Client: The site on this DUF2787 domain-containing protein from Vibrio mixes aromatic rings with acidic and basic side chains, mostly on strands. How does an antibody Fv cover the rings without burying charges unpaired?

Target sequence: MIEKHYGDLTLNSKLHQQLEQTIARYSIPKDTTRIALNCRNTSYYKTKEGVAPVEIQLKRENSRSDWNLVFVANFTYQDQATDSLDVYLYFHLLNHWCYQPDAGAASLSHPITTKVFQAWMCAFHEHLTQHVFDDIQVTQVR

Starting Fv: VH: QITLKESGPTLVKPTQTLTLTCTFSGFSDGTPFVVDSWIRQPPGKALEWLALILFKNSPGNNPSLKSRLTVTKDTSKNQVVLTMTNMDPVDTATYYCARRDLETGMEYWGQGTLVTVSS VL: DIQMTQSPSSLSTSVGDRVTITCRASQGNSESLAWYQQKPGKAPKLLIYEIDILESGVASRFSGSGSGTDFTFTISSLQPEDVATYFCQQFNGSSLTFGQGTKLEIK

Predicted starting complex, target first:
């Protein structure tokens, strides 16, 4: 099970359900306490256009505990000439801060940043529903 | 062999500008979830955070020192540079750079460099 | 910015005693609370991050707890090598804030 409440923030219910279904497809060792979910469209790495890759990290105290989202982020190439991905949007749910290009870090408790996160969730949910990501992997961090 | 090394002058006169460079070695490519920071400690006193760069180039400065500090990062050189203007004897301290990987929680510190500000 | 108030400022106790150091944040919701140990002439050493997770190689007698604005660092049984100054630290994406430190000594 995945926790849906992070202070005053609540995950979009449709996205929450999709995340639980996605994680359930993987056999996660019982001593694993932190995982990374990576959602990629492989053509993005060739064209540097389209839907950017997403990473979501989850942690739990033990195998009987619910998963908590730690952060959600996506990555972009700065331009066509760059060969490395940079963090583009980053939302740290447990620590209630976020990062946006040009604005930098800010509190995720502020109404404006909360709206940006809500829009991000809706977009990610739509991309999952439309099968935009052709490469979805769960890897162990801890 | 992950290392951080602070370099720059060890003696600075009052009113001069201090420039310190932190050079990172041994990190693998593709470590985007890092925060790089500068911290100082006057002899016998508490740690004081100066500045950070979040990810590629998002700076944050200690507001008590705000206009005196500039921090920049050059990933091609594996360097983070601190500039601090209008140095004063009260700024005499050991200056450290540090990197935290926000993905794993691993943290690395340089050995520190003592900067003395005197005439 | 968030201020961290650490107490006590100094503590003198005996080997084998339980040690408790507290840290209070001026604003809540920090899950990035860390605890550092610093011995004279050395760089600080991270002991605990994310409130309660021990860094690799750190002895199990060290622990952290807390939530909201109130955080506690504990040494379950003080050892002679634990004589040091201890700092809490909070990170919120744009700033890092250290507590004032607690000097720990053996009686």

Consultant: We can compare variants to see. All the structures and binding outcomes here come from computation, with nothing measured. H: and L: mark the binder's heavy and light chains, target residues have no prefix, and numbering runs sequentially along each chain.

At the start, H:P32, H:F33, H:L54, H:F55, H:L102 and L:F91 cover a surface that includes F71, F75, Y90, W97 and Y99. H:K56 pairs with D86, and L:E50 with R34 and K59. Each trial is compared with the best design so far, the template.

Client: Is H:K56L with L:F91W an improvement over the starting template?

Consultant: No, it is predicted to be a large step backward. In the template, H:K56 in CDR-H2 forms a salt bridge with D86 and a hydrogen bond to Q78, while L:F91 in CDR-L3 rests against W97. Leucine can make neither polar bond, and tryptophan needs more room. The variant has no reliable pose, however, so its contacts are unknown and neither change can be singled out.

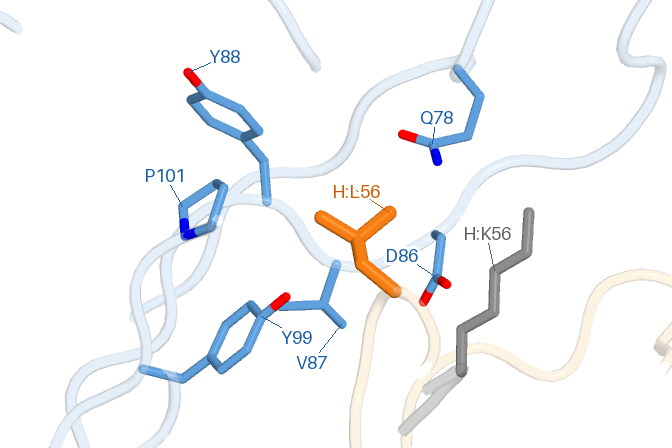
H:K56L is shown with Q78, D86 and V87, with the old side chain gray, the new one orange and target residues blue. Dashes in these pictures mark polar contacts in a single prediction; a bond that most other predictions lack is treated as absent in the text.

Client: Should H:L54M keep, gain or lose binding?

Consultant: It is predicted to lose a great deal. This CDR-H2 leucine lies against W97 and Y99, and so does methionine, though elsewhere the framework residue L:Y49 loses its hydrogen bond and packing with R142. A longer, more flexible side chain may shift the fit, but the local contacts don't explain so large a loss.

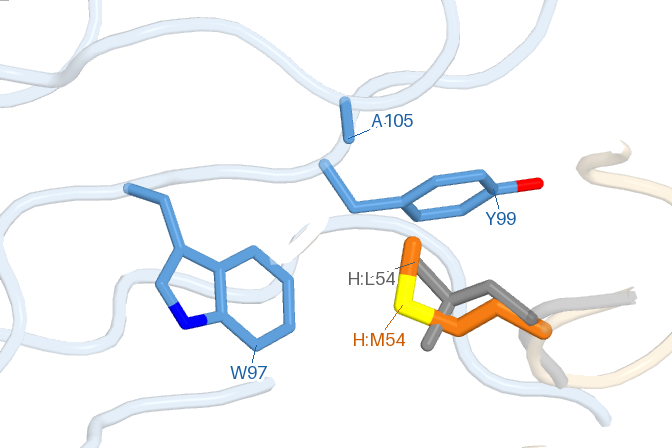
H:L54M is shown with target residues W97, Y99 and A105.

Client: How would you describe the impact of H:S58N with L:N29V?

Consultant: Negative, by prediction. H:S58 in CDR-H2 touches Y99, whereas asparagine finds no lasting partner. In CDR-L1, L:N29 lies against H96, while valine only grazes N95. L:E31 gains packing against N95, but that apparently fails to compensate. Either change could be responsible.

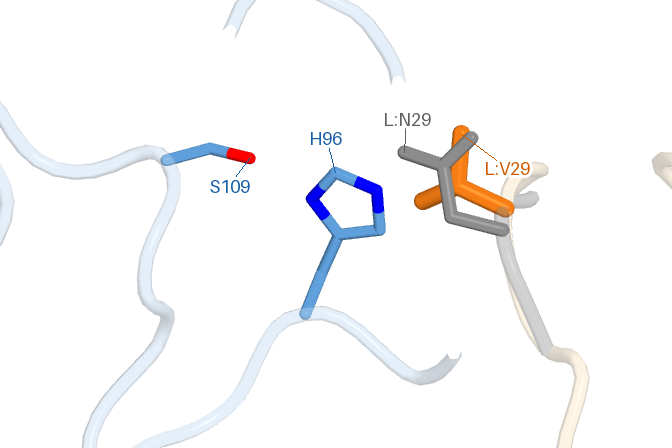
L:N29V is shown with target residues H96 and S109.

Client: Does H:L54I with L:F91W improve on the template?

Consultant: No, predicted binding falls sharply. Isoleucine keeps Y99 but trades W97 for A105, and the new tryptophan still meets W97. H:L102 gains contact with Y90 and L:E50 a salt bridge with R142, while L:Y49 stops packing against R142. Added contacts evidently need not mean a better fit. Both trials containing L:F91W fare badly, but neither isolates it.

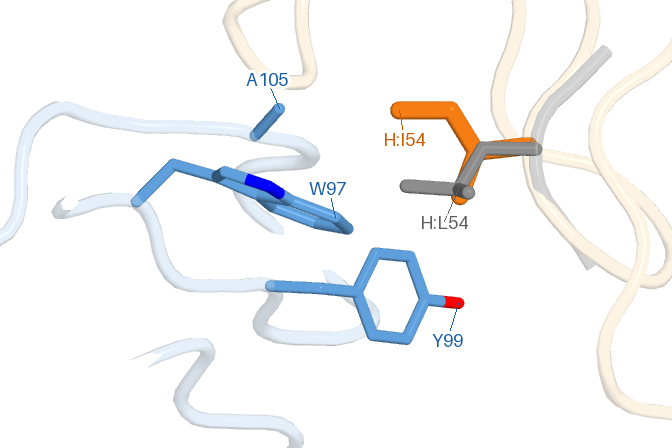
H:L54I is shown with target residues W97, Y99 and A105.

Client: Is H:K56R expected to keep, gain or lose binding?

Consultant: It is expected to gain, and it enters the template. Arginine preserves the salt bridge with D86 and packs against both D86 and Q78, although lysine's hydrogen bond to Q78 goes. Its broad, flat guanidinium group probably offers more contact surface while still answering the negative charge.

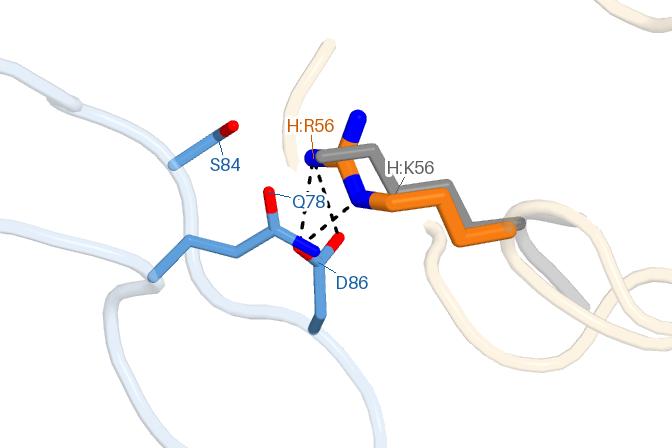
H:K56R is shown with target residues Q78, S84 and D86.

Client: What is the impact of L:N29Q?

Consultant: Negligible in the prediction, so the template keeps asparagine. By now L:N29 only brushes N95, and the longer glutamine brushes N95 and H96. Elsewhere, H:E103 loses contact with E55. Exchanging one amide for another seems to matter little at so loosely engaged a position.

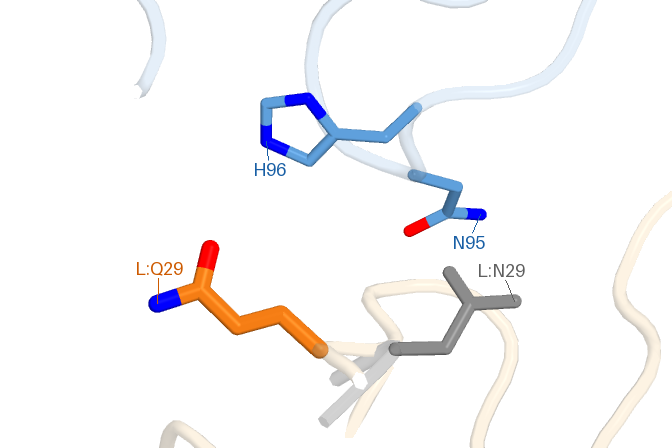
L:N29Q is shown with target residues N95 and H96.

Client: Is H:R56Y with L:F91V an improvement?

Consultant: No, it is a large predicted setback. Tyrosine lacks the charge that pairs arginine with D86, and valine offers W97 much less surface than phenylalanine does. Both are plausible costs, but the variant cannot be placed on the target with confidence, so they remain inferences.

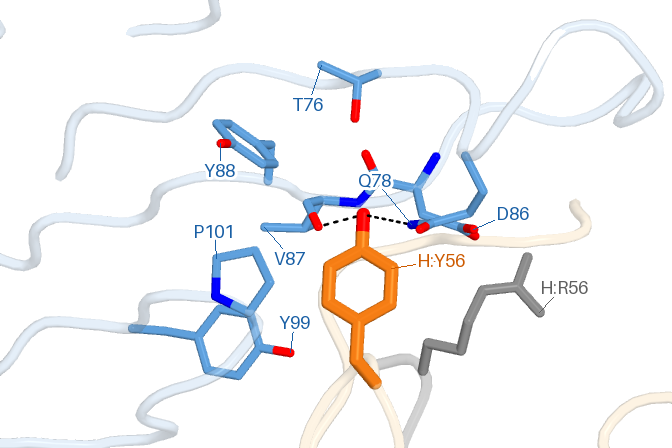
H:R56Y is shown with target residues including Q78, D86, V87 and Y88.

Client: Would H:R56K with H:S58D keep, gain or lose binding?

Consultant: It is predicted to lose heavily. Lysine retains the salt bridge and packing with D86 but lacks arginine's contact with Q78. Aspartate touches Y99, as serine does, and adds a hydrogen bond to the backbone of A105. The earlier comparison of lysine and arginine suggests that the reversal explains some of the loss. Stripping water from a carboxylate beside Y99 may add to it.

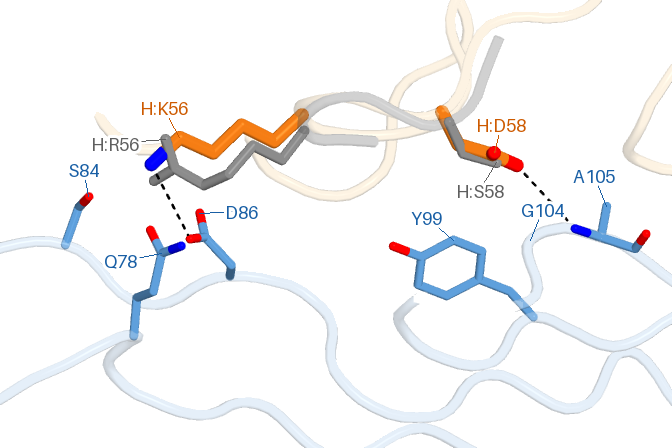
H:R56K and H:S58D are shown with target residues including Q78, D86, Y99 and A105.

Client: How would you describe the impact of L:S30G with L:L96I?

Consultant: Positive, as modelled, and both changes join the template. L:S30 in CDR-L1 grazes N95, while glycine lightly touches L94, N95 and H96. In CDR-L3, neither leucine nor isoleucine at L:96 holds a target contact. Glycine may let its loop settle differently, or isoleucine may adjust the binder's internal packing, but these faint contacts don't explain the gain.

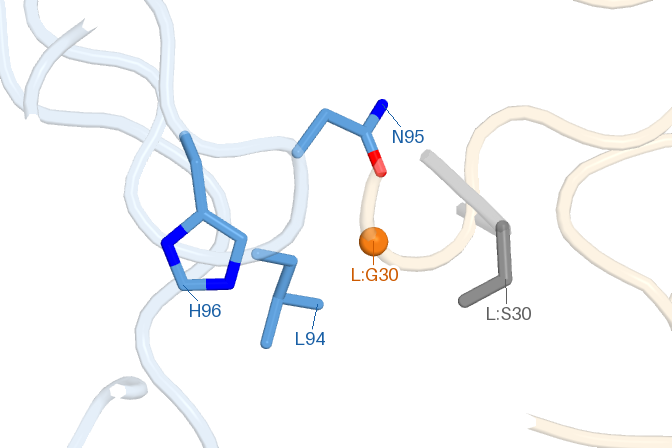
L:S30G is shown with target residues L94, N95 and H96.

Client: Does H:R56Y with L:G30I improve on that template?

Consultant: No, it is predicted to be far worse, and no dependable pose emerges. Tyrosine again removes the charge facing D86, and isoleucine puts a branched side chain where glycine skims L94, N95 and H96. Every trial with an uncharged residue at H:56 has lost its reliable pose, though each also carries another change.

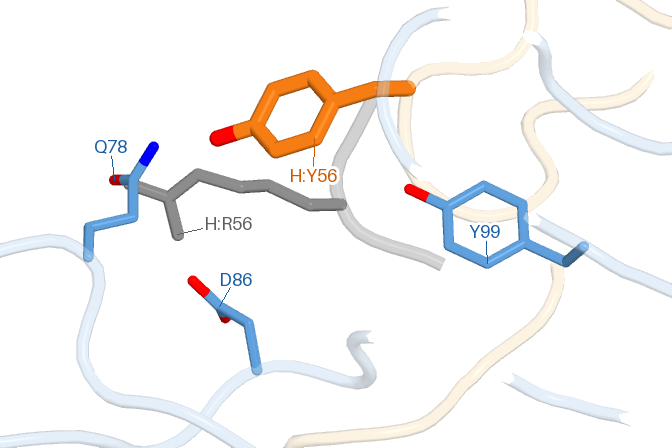
H:R56Y, laid onto the earlier design's pose, is shown with target residues Q78, D86 and Y99.

Client: Is L:S94L likely to keep, gain or lose binding?

Consultant: It is expected to lose binding. This CDR-L3 serine hardly reaches A105, whereas leucine packs against it, and H:P32 gains contact with D86. Those additions don't account for the loss. Perhaps a small polar residue suits the loop better than a bulky hydrophobic one.

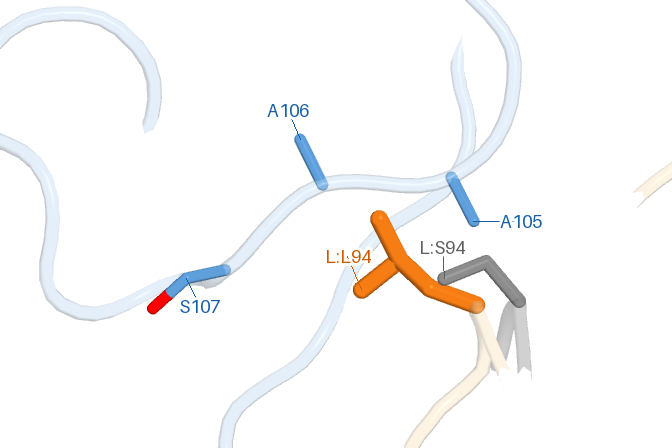
L:S94L is shown with target residues A105, A106 and S107.

Client: What impact does H:G30P with H:R100Q have?

Consultant: A positive one, by prediction, and both changes are carried forward. Neither H:30 in CDR-H1 nor H:100 in CDR-H3 contacts the target steadily, before or after, so the effect looks indirect. H:E103 is no longer close to the like-charged E55 and now packs against R34, forming a salt bridge. H:L102 gains contact with Y90, while L:Y49 loses its hydrogen bond to R142.

Replacing a repulsion with an attraction plausibly explains the gain. Proline may stiffen its loop, or removing arginine may free H:E103 to turn, but this trial cannot separate the two.

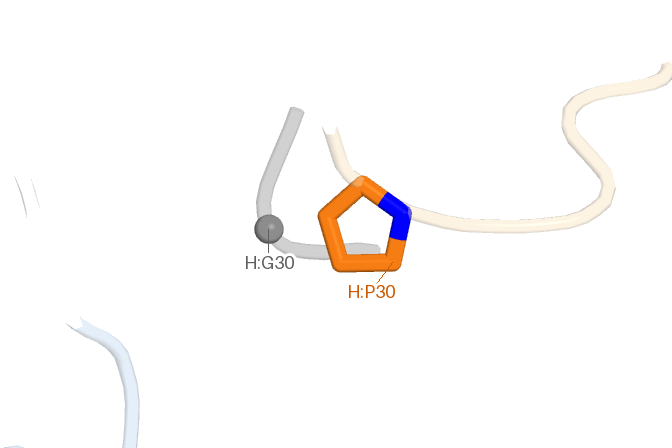
H:G30P is shown, with no target residue close enough to be drawn.

Client: Is H:F33M an improvement?

Consultant: No, it is predicted to be on par, and phenylalanine stays. This CDR-H1 ring contacts E55, F71, F75, V87 and Y90, of which methionine keeps F71, F75 and V87. Elsewhere, H:L54 gains contact with Y99 and H:R56 loses packing with V87. Hydrophobic bulk seems to matter more here than aromaticity.

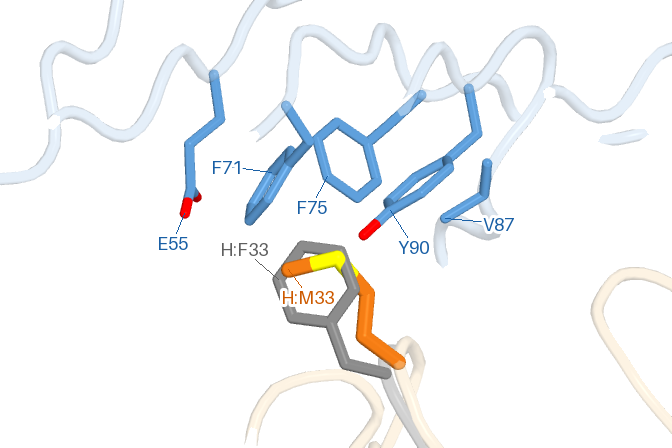
H:F33M is shown with target residues E55, F71, F75, V87 and Y90.

Client: Should L:E31Q keep, gain or lose binding?

Consultant: It is expected to keep it, leaving the template unchanged. The salt bridge between this CDR-L1 glutamate and K59 becomes a hydrogen bond from glutamine, and the backbone hydrogen bond to N95 persists. A neutral polar partner appears sufficient, perhaps because L:E50 also pairs with K59.

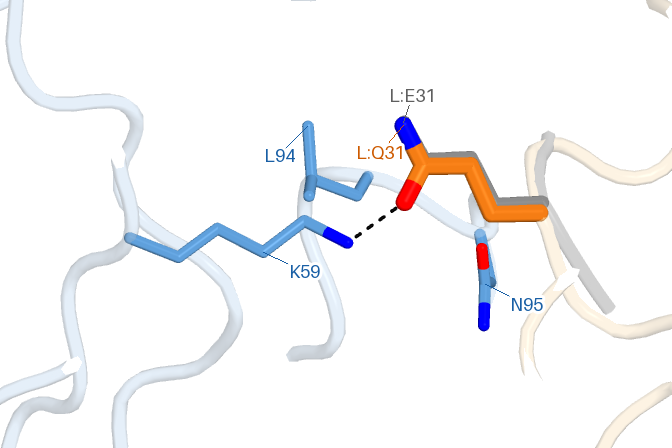
L:E31Q is shown with target residues K59, L94 and N95.

Client: Which design comes out best overall?

Consultant: The one carrying H:G30P, H:K56R, H:R100Q, L:S30G and L:L96I. It is predicted to bind far better than the start, with a confidently modelled interface.

Its sequence: VH: QITLKESGPTLVKPTQTLTLTCTFSGFSDPTPFVVDSWIRQPPGKALEWLALILFRNSPGNNPSLKSRLTVTKDTSKNQVVLTMTNMDPVDTATYYCARQDLETGMEYWGQGTLVTVSS VL: DIQMTQSPSSLSTSVGDRVTITCRASQGNGESLAWYQQKPGKAPKLLIYEIDILESGVASRFSGSGSGTDFTFTISSLQPEDVATYFCQQFNGSSITFGQGTKLEIK

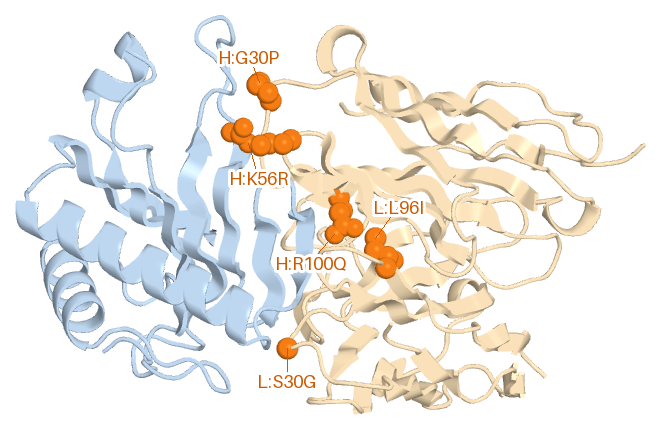
The whole final complex is shown with the target pale blue, the binder pale orange and side chains that differ from the start as orange spheres.

Client: What does this target want from a binder?

Consultant: The predictions favor hydrophobic cover for its rings: H:P32 and H:F33 on F75, H:F55 and H:L102 on Y90 and W97, and H:L54 and L:F91 on W97. Methionine is tolerated at H:33 but costly at H:54, where leucine is preferred.

They also favor matched polar partners. Arginine does best of the residues tried at H:56, where in the final model it packs against D86, V87 and Y88 and hydrogen bonds to the backbone of T76, D86 and V87. Glutamate at H:103 pairs with R34 and hydrogen bonds to Y90 and H92, while L:E50 bridges R34, K59 and R142. L:31 accepts glutamate or glutamine.

The predictions argue against leucine at L:94 and, less certainly because those changes come in pairs, against removing the charge at H:56 or replacing H:S58 or L:F91. They favor keeping L:G30 with L:I96 and H:P30 with H:Q100, even though these residues make little or no contact with the target.